Problems and solutions: mutating a minibinder against a bacterial DUF6194 domain-containing protein

The target is a DUF6194 domain-containing protein from Bacteria.
Target sequence: MNEVSPIKIIDFCLKNLDHTVLINAWGEKVVFYNPNGSLKRGIYVLTVKEKDGANDKSSHLDREAIFRVNIGIKKNTFTNMFGAIPKRPSAGKVIDMNFDFTEINKIIPHPVYGWMAWVCVLNPSELLFEQFKLLILESYNLAVEKYNLKYESEFR
Starting binder sequence: DDEFDEITEDEIAKIVNSGNPKEVAYNLRLADFYLGGGDEDLKDIVEKFRKKYGLSKSKAKQVIEVAAQ

Computed backbone of the complex, before any changes:
Amino acid sequence: MNEVSPIKIIDFCLKNLDHTVLINAWGEKVVFYNPNGSLKRGIYVLTVKEKDGANDKSSHLDREAIFRVNIGIKKNTFTNMFGAIPKRPSAGKVIDMNFDFTEINKIIPHPVYGWMAWVCVLNPSELLFEQFKLLILESYNLAVEKYNLKYESEFR
Amino acid sequence: DDEFDEITEDEIAKIVNSGNPKEVAYNLRLADFYLGGGDEDLKDIVEKFRKKYGLSKSKAKQVIEVAAQ
């Protein structure tokens, strides 16, 4: 089973999701929705983390060739996959759910941001990535909605 | 959005005033994710909070360093 590289995942987003840009933020490579280029960043679509940080180290990303792809999805999609939305953890801690946050090639709740219906996968296979693309599209559509609600002032 | 735990300004103020860079960086990123992103980069976000809550310039630099992890 072949893994999909971080570069291919990001390239998929930039080529297939209109008005997306790649910017480094918070120690991650971030695909933002930014339709007019007017924002310094945009609205989050997808992030890639390749190293552990002080507040996000449960996936052991400092291992050789390990990375994590992270996206926000709808609450209902999250609860259909994993059950109830977990409570917000304190700094440096993880959500109170029984998952192995170091496991590769499995879609799991985000260890820190799962309480906001973020999910992730470490080192996805090509097969799993085809499935994950549906969730990426969901994240993109949410980002478009958020942008329109927050920045659509053309009628004024 | 109302269904997720809320992040209150009073919580953020206490954490910023503590001066603990790890906790400040955590809460600034958490607020940014909760809002979905925006126009501000990391330096803008830290500077805005530095001015609002009185964070020292040296502490703000430490916050940026942790937040970039």
No laboratory binding measurements stand behind this document: the structures and the outcomes alike are computed predictions.

1. Problem: Two mutations are made in the starting binder: E to Q at position 40, in a loop, and A to E at position 67, in helix 4. Claim: the double variant and the running best bind the target about equally. True or false? Solution: False; the variant is predicted to bind worse, and the starting design stays the running best. Q40 keeps its backbone hydrogen bond to the target's R41. E67 still packs on the target's W26, as A67 does, and its side chain adds hydrogen bonds to the backbone of W26 and G27. Elsewhere, the binder's E11 loses its salt bridge with the target's R88. One plausible cost is the negative charge removed at position 40, close to the target's basic K40 and R41, but the two mutations are not separated.

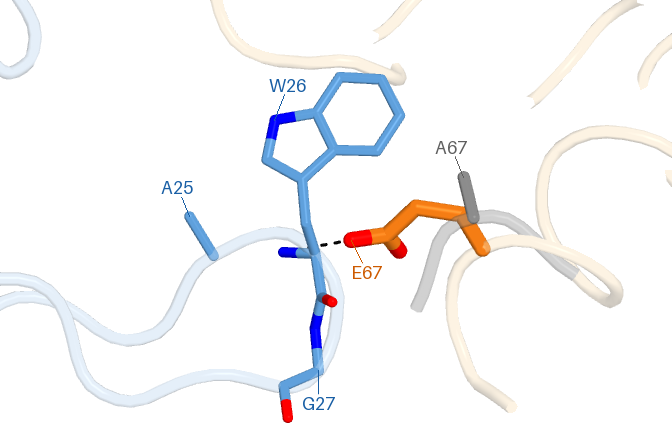
Close-up of A to E at position 67, with the old side chain in gray, the new one in orange and the target's A25, W26 and G27 in blue. Dashes in these pictures mark polar contacts in a single prediction; the text counts only contacts that most of the models share.

2. Problem: The next mutations are G to K at position 38, in a loop, and Q to R at position 69, at the binder's C-terminal end. Do they render the binder less effective at binding the target? Solution: Yes, less effective by prediction, so neither is kept. G38 pairs backbone to backbone with the target's G42; K38 loses that pairing, packs on Y151 and forms a salt bridge with E154. R69 keeps the backbone hydrogen bond to K49 and gains a salt bridge with D62, but gives up the side-chain hydrogen bond to the backbone of A54. It also packs on K51, another positive charge. The new salt bridges apparently do not repay what is lost.

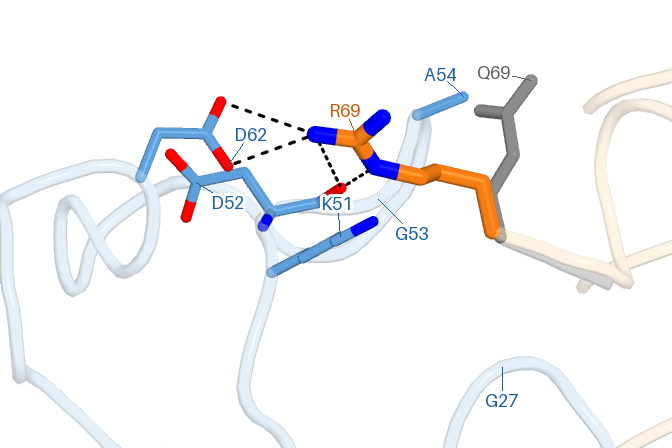
Close-up of Q to R at position 69, with the target's G27, K51, D52, G53, A54 and D62.

3. Problem: Two mutations fall in helix 2: Y to E at position 26 and R to E at position 29. Does the variant bind the target more tightly than the running best does? Solution: No, far less tightly, according to the prediction; the running best is unchanged. Y26 packs on the target's N55, S90 and A91 and hydrogen-bonds to the backbone of P89. R29 packs on W26 and Y113, hydrogen-bonds to Y113 and to the backbone of W26, and forms a salt bridge with E28. With both replaced, neither glutamate can be placed with confidence. At position 29 the likely trouble is charge: a glutamate would face the target's E28 with like charge where arginine has an opposite one.

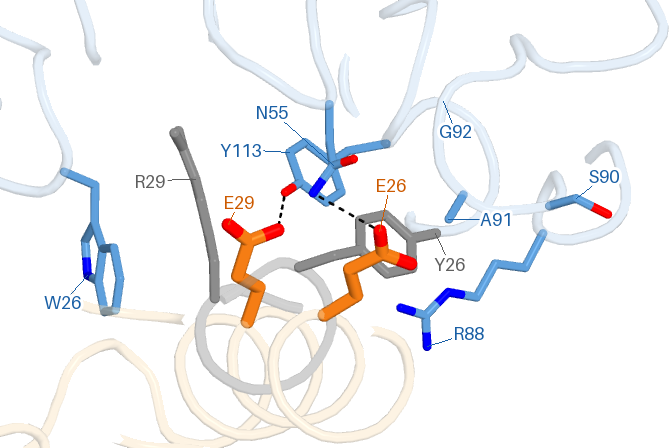
Close-up of Y to E at position 26 and R to E at position 29, with the target's W26, N55, R88, S90, A91, G92 and Y113.

4. Problem: Helix 2 changes again, with E to I at position 23 and Y to N at position 34. Should this pair be considered a gain-of-binding variant? Solution: No, binding is predicted to be about neutral, and the pair is not carried forward. Position 23 only grazes the target's A91, before and after. Y34 packs on W115 and M116, while the smaller N34 makes only slight contact with M116. The binder's E3 gains a backbone hydrogen bond to K75, but F4 and D5 each lose a packing contact. The contacts do not explain why the sum comes out level; one mutation may be offsetting the other.

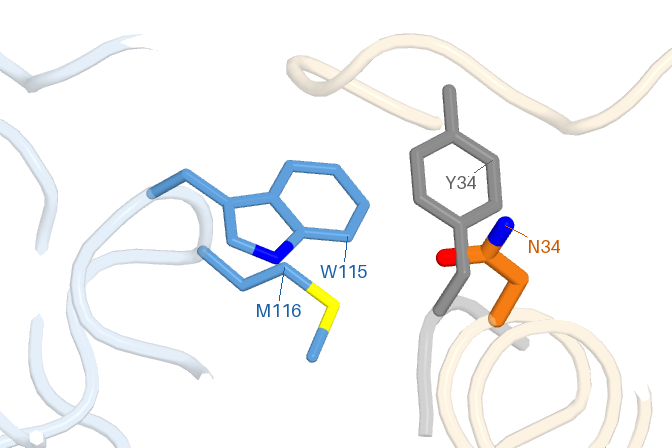
Close-up of Y to N at position 34, with the target's W115 and M116.

5. Problem: The mutations are L to M at position 30, in helix 2, and K to E at position 43, in helix 3. Claim: the variant and the running best bind the target about equally. True or false? Solution: False; the variant is predicted to bind better, and both mutations enter the running best. M30 still packs on the target's R88 and W115, though no longer on Y113, and R29 loses its hydrogen bond to Y113. Position 43 has no steady target contact with either residue. The listed contacts therefore do not account for the gain. Charge may contribute, since E43 replaces a positive residue next to D44, which forms a salt bridge with the target's K40, but the step cannot tell which mutation helps.

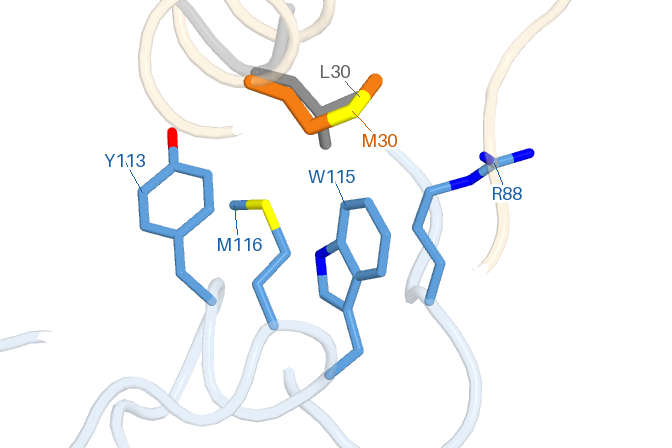
Close-up of L to M at position 30, with the target's R88, Y113, W115 and M116.

6. Problem: The mutations are E to D at position 23, in helix 2, and E to P at position 40, in the loop. Do they render the binder less effective at binding the target? Solution: Yes, much less effective by prediction, and both are dropped. D23 grazes A91 just as E23 does. P40 has no steady target contact, so the backbone hydrogen bond to the target's R41 is gone, and R29 also loses its hydrogen bond to the backbone of W26. Proline is rigid and uncharged, which probably suits this loop poorly beside a basic stretch of the target.

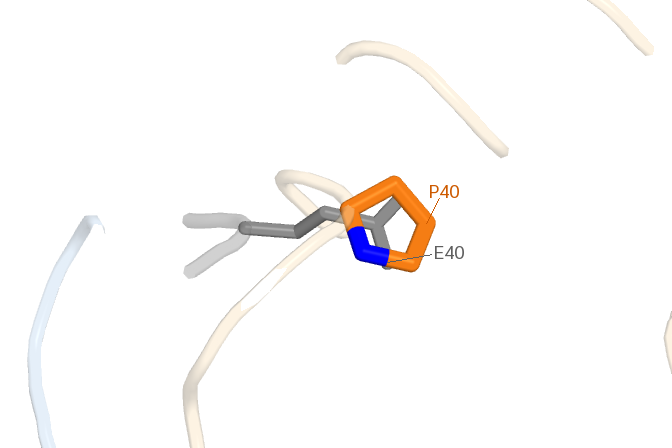
Close-up of E to P at position 40, where no target residue is close enough to be drawn.

7. Problem: The mutations are E to Q at position 6, in the N-terminal loop, and M to Q at position 30, in helix 2. Does the variant bind the target more tightly than the running best does? Solution: No, less tightly, the model predicts, and M30 stays. E6 makes only marginal contact with the target's R88, and Q6 has no steady contact. Q30 still packs on R88 and W115 and even adds a hydrogen bond to R88. A polar side chain against W115 is probably a poorer match than methionine, though the change at position 6 may share the blame.

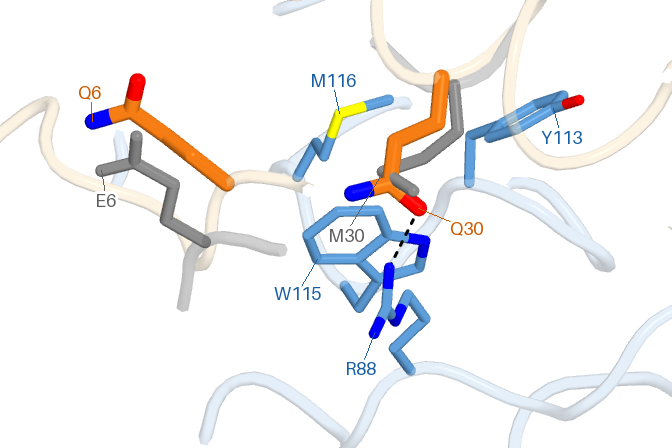
Close-up of M to Q at position 30 and E to Q at position 6, with the target's R88, Y113, W115 and M116.

8. Problem: The mutations are K to L at position 22, in helix 2, and G to E at position 36, in the loop after it. Should this pair be considered a gain-of-binding variant? Solution: No, it is predicted to lose binding, and the running best stands. L22 keeps the backbone hydrogen bond to the target's N55, packs on A54 and N55, and removes a positive charge that sits near K57. G36 pairs backbone to backbone with Y44; E36 loses this and packs on K146 instead. The lost pairing looks like the likelier cost, but the step does not isolate it.

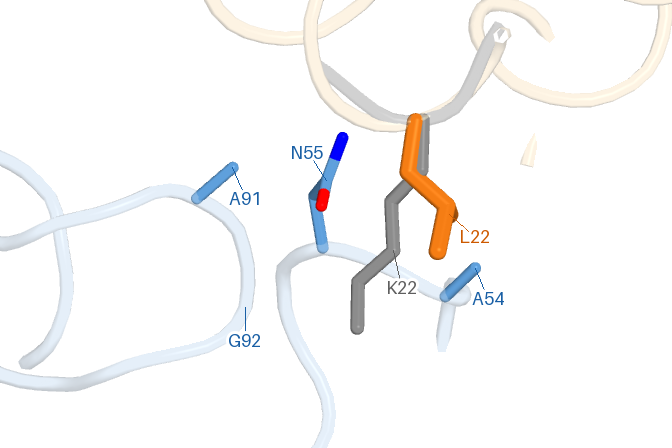
Close-up of K to L at position 22, with the target's A54, N55, A91 and G92.

9. Problem: Helix 2 takes R to D at position 29 and F to G at position 33. Claim: the variant and the running best bind the target about equally. True or false? Solution: False; the variant is predicted to bind far worse, so R29 and F33 remain. R29 holds W26, Y113 and E28, while F33 packs on Y44, Y113, M116 and W118. Neither replacement has a confidently modelled position. The inference is simple: aspartate puts a negative charge where E28 favors a positive one, and glycine has no side chain with which to cover the aromatic patch.

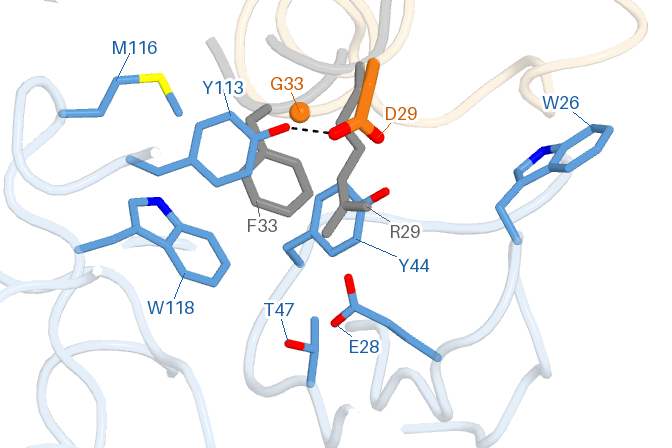
Close-up of R to D at position 29 and F to G at position 33, with the target's W26, E28, Y44, T47, Y113, M116 and W118.

10. Problem: The mutations are F to I at position 4, in the N-terminal loop, and L to M at position 42, in helix 3. Do they render the binder less effective at binding the target? Solution: No; the two versions are predicted to be about equally effective, and the mutations are not carried forward. F4 packs on the target's I85, W115, M116 and A117, whereas the smaller I4 has no steady contact. M42 packs on W26 as L42 does, one greasy side chain for another. Position 4 may therefore matter little to the prediction, unless M42 quietly compensates.

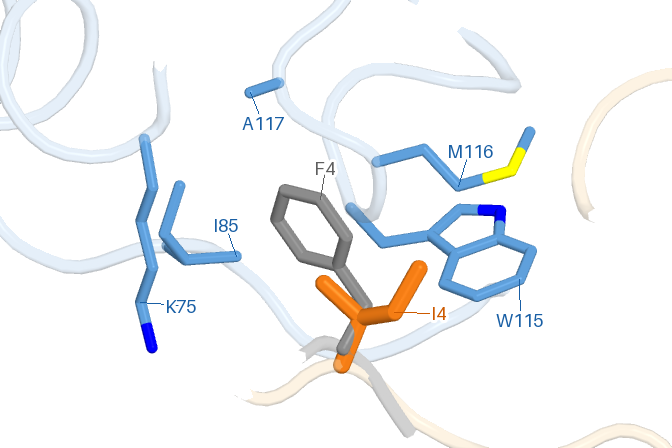
Close-up of F to I at position 4, with the target's K75, I85, W115, M116 and A117.

11. Problem: The mutations are M to K at position 30, in helix 2, and Q to E at position 69, at the C-terminal end. Does the variant bind the target more tightly than the running best does? Solution: No, far less tightly, by prediction, and both are rejected. K30 still packs on R88 and W115, but now sets a positive charge close to the positive R88, the probable source of much of the loss. E69 keeps its hydrogen bonds to K49 and to the backbone of A54, losing only its packing on G53. New hydrogen bonds from the binder's N27 to R88 and from the backbone of G37 to R41 do not rescue the variant.

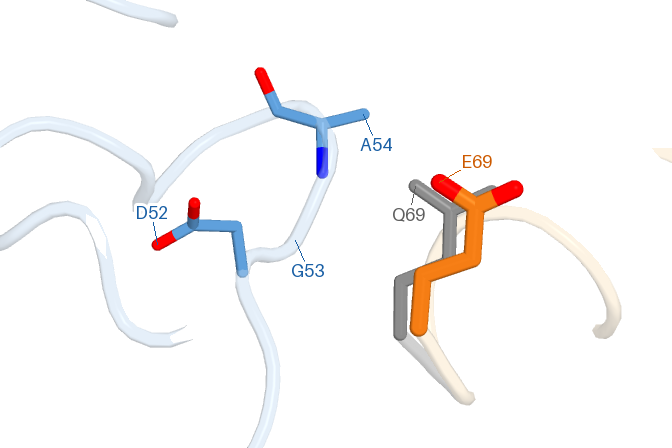
Close-up of Q to E at position 69, with the target's D52, G53 and A54.

12. Problem: Helix 2 takes K to E at position 22 and N to Y at position 27. Should this pair be considered a gain-of-binding variant? Solution: Yes, it is predicted to gain binding, and both mutations join the running best. E22 keeps the backbone hydrogen bond to the target's N55 and packs on A54. It also replaces a positive charge near the positive K57 with a negative one, a plausible reason for the improvement. Y27, like N27, shows no steady target contact at this step, so its share is unknown.

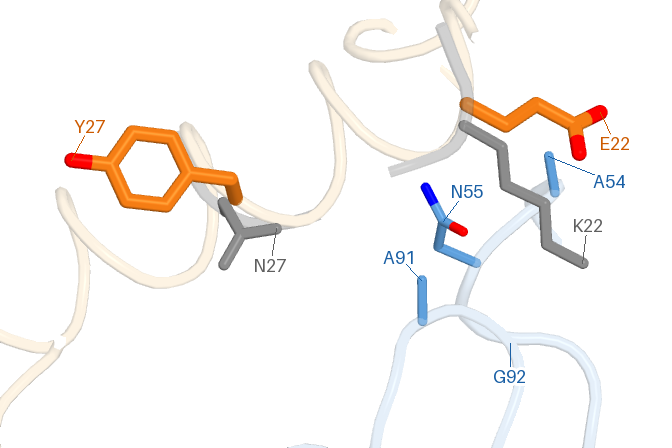
Close-up of K to E at position 22 and N to Y at position 27, with the target's A54, N55, A91 and G92.

13. Problem: The mutations are L to I at position 35, in helix 2, and A to E at position 67, in helix 4. Claim: the variant and the running best bind the target about equally. True or false? Solution: False; the variant is predicted to bind far worse, and the running best is kept. Position 35 only brushes the target's K146 in either form. E67 packs on W26, as A67 does, this time without hydrogen bonds to the backbone there. Nearby, Q69 loses its hydrogen bonds to K49 and A54. A larger, charged side chain at 67 may disturb this end of the binder, though L35I cannot be ruled out as a cause.

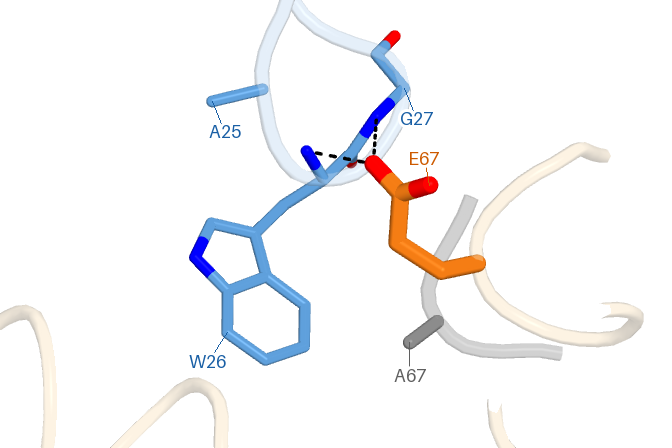
Close-up of A to E at position 67, with the target's A25, W26 and G27.

14. Problem: The mutations are F to V at position 33, in helix 2, and G to E at position 38, in the loop. Do they render the binder less effective at binding the target? Solution: Yes, less effective by prediction, so both revert. V33 touches the same target residues as F33, namely Y44, Y113, M116 and W118, but it is smaller and not aromatic, so it probably covers them less well. E38 loses the backbone pairing with G42 and barely meets R41 and G42. Either change could contribute.

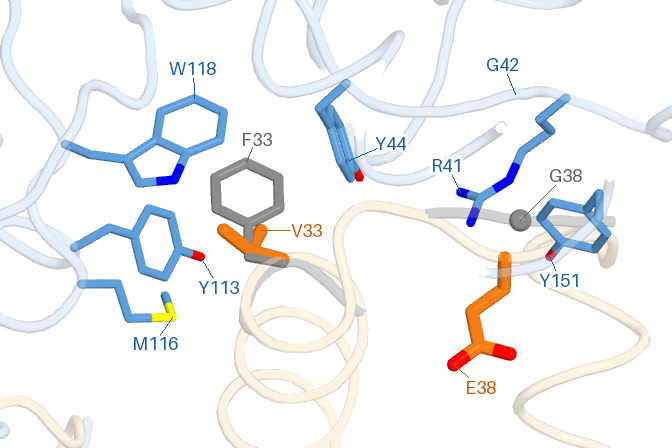
Close-up of F to V at position 33 and G to E at position 38, with the target's R41, G42, Y44, Y113, M116, W118 and Y151.

15. Problem: Helix 2 takes R to L at position 29 and M to Q at position 30. Does the variant bind the target more tightly than the running best does? Solution: No, less tightly, the prediction says, and neither is kept. L29 still packs on W26 and Y113 but lacks the salt bridge with E28 and the hydrogen bond to the backbone of W26. Q30 packs on Y113 and W115 and leaves R88. Uncharged leucine cannot answer E28, which probably explains part of the loss.

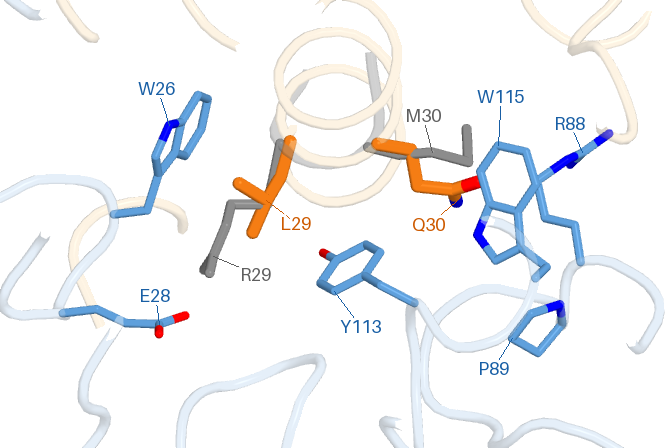
Close-up of M to Q at position 30 and R to L at position 29, with the target's W26, E28, R88, P89, Y113 and W115.

16. Problem: The mutations are V to K at position 16, in helix 1, and F to Y at position 33, in helix 2. Should this pair be considered a gain-of-binding variant? Solution: Yes, it is predicted to gain binding, and both mutations enter the running best. Y33 packs on the same residues as F33: Y44, Y113, M116 and W118. R29 gains a hydrogen bond to Y113, while Q69 loses its backbone hydrogen bond to K49. Position 16 has no steady target contact in either form. Tyrosine stays aromatic while adding a polar group, which may suit this patch, but the contribution of K16 is not separated.

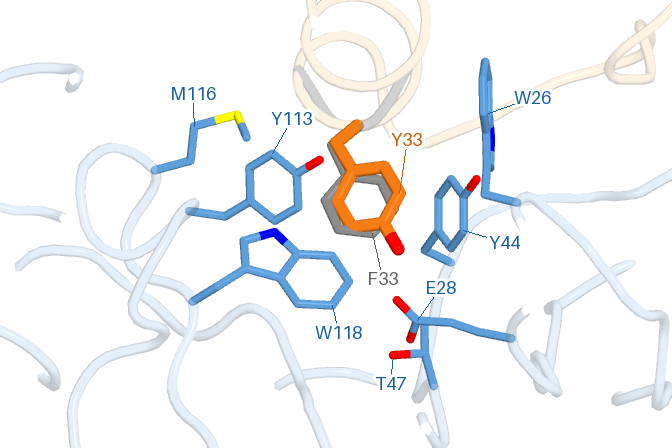
Close-up of F to Y at position 33, with the target's W26, E28, Y44, T47, Y113, M116 and W118.

17. Problem: Helix 2 takes M to K at position 30 and Y back to F at position 33. Claim: the variant and the running best bind the target about equally. True or false? Solution: False; the variant is predicted to bind far worse, so M30 and Y33 stay. F33 packs on the same four residues as Y33, but R29 loses its hydrogen bond to Y113. K30 again packs on R88 and W115 with its positive charge close to R88. That repulsion is a likely cause, with the return to phenylalanine a possible second one.

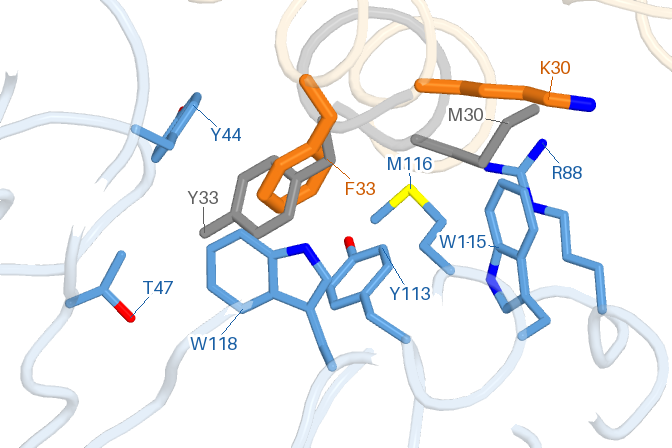
Close-up of Y to F at position 33 and M to K at position 30, with the target's Y44, T47, R88, Y113, W115, M116 and W118.

18. Problem: The mutations are Y to F at position 33, in helix 2, and E to L at position 40, in the loop. Do they render the binder less effective at binding the target? Solution: Yes, much less effective by prediction, and both are dropped. F33 keeps the packing of Y33, and L40 keeps the backbone hydrogen bond to the target's R41. R29, however, loses its salt bridge with E28 and its hydrogen bond to Y113. Leucine also removes a negative charge near K40 and R41, a plausible cost that cannot be split from that of F33.

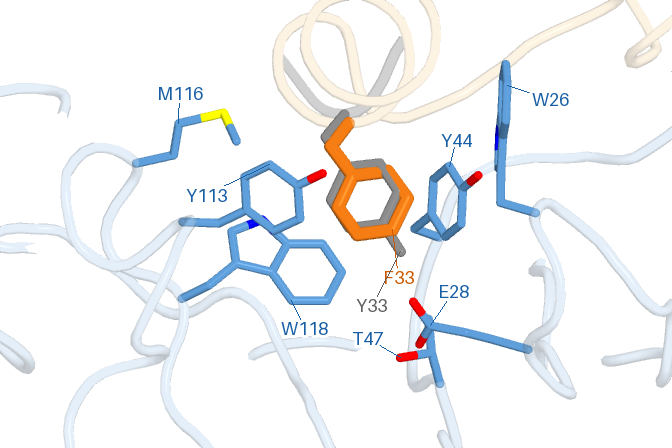
Close-up of Y to F at position 33, with the target's W26, E28, Y44, T47, Y113, M116 and W118.

19. Problem: The mutations are E to I at position 40, in the loop, and L to R at position 42, in helix 3. Does the variant bind the target more tightly than the running best does? Solution: No, far less tightly, by prediction, and the running best is unchanged. I40 keeps the backbone hydrogen bond to R41, and R42 still packs on W26. Y33 gains a hydrogen bond to E28, yet R29 loses both its hydrogen bond to Y113 and its packing there. Together the mutations remove a negative charge and add a positive one near the target's K40 and R41, which probably weakens the attraction.

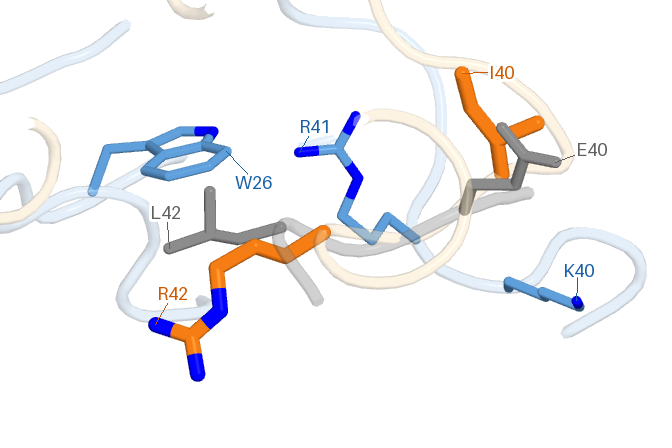
Close-up of E to I at position 40 and L to R at position 42, with the target's W26, K40 and R41.

The overall best is the running best from step 16. It carries V16K, K22E, N27Y, L30M, F33Y and K43E, and is predicted to bind far better than the starting design.
Best binder sequence: DDEFDEITEDEIAKIKNSGNPEEVAYYLRMADYYLGGGDEDLEDIVEKFRKKYGLSKSKAKQVIEVAAQ

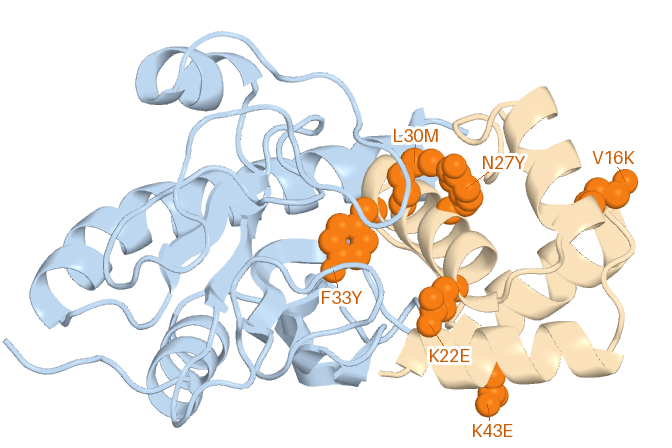
The whole final complex, with the target in pale blue, the binder in pale orange and the side chains that differ from the start as orange spheres.

What does this target want from a binder? The predictions favor a helix 2 that carries most of the interface. Position 29 should be arginine, which answers the target's E28 and also reaches W26 and Y113; glutamate, aspartate and leucine all accompany losses. Position 33 should be a large aromatic residue against Y44, Y113, M116 and W118. Tyrosine is in the best design, although its edge over phenylalanine is never tested alone. Position 30 should be greasy and uncharged beside R88 and W115: methionine is favored, glutamine accompanies losses and lysine large ones. Y26 is worth keeping, though its one replacement came together with a change at 29.

Near the target's K40 and R41, the predictions favor negative charge. Every replacement of E40 accompanies a loss, always with a partner mutation, and D32, D39 and D44, never varied here, also make contacts in this area. Glutamate at 22, near K57, fits the same pattern. Glycines 36 and 38 are best left alone, since each replacement tried there loses a backbone pairing with the target and accompanies a loss. At 42, against W26, a greasy residue looks safer than arginine, and at 67 the small alanine looks safer than glutamate. Positions 4 and 34 appear more tolerant, on the evidence of one paired step each. Above all, avoid positive charge facing R88 and negative charge facing E28.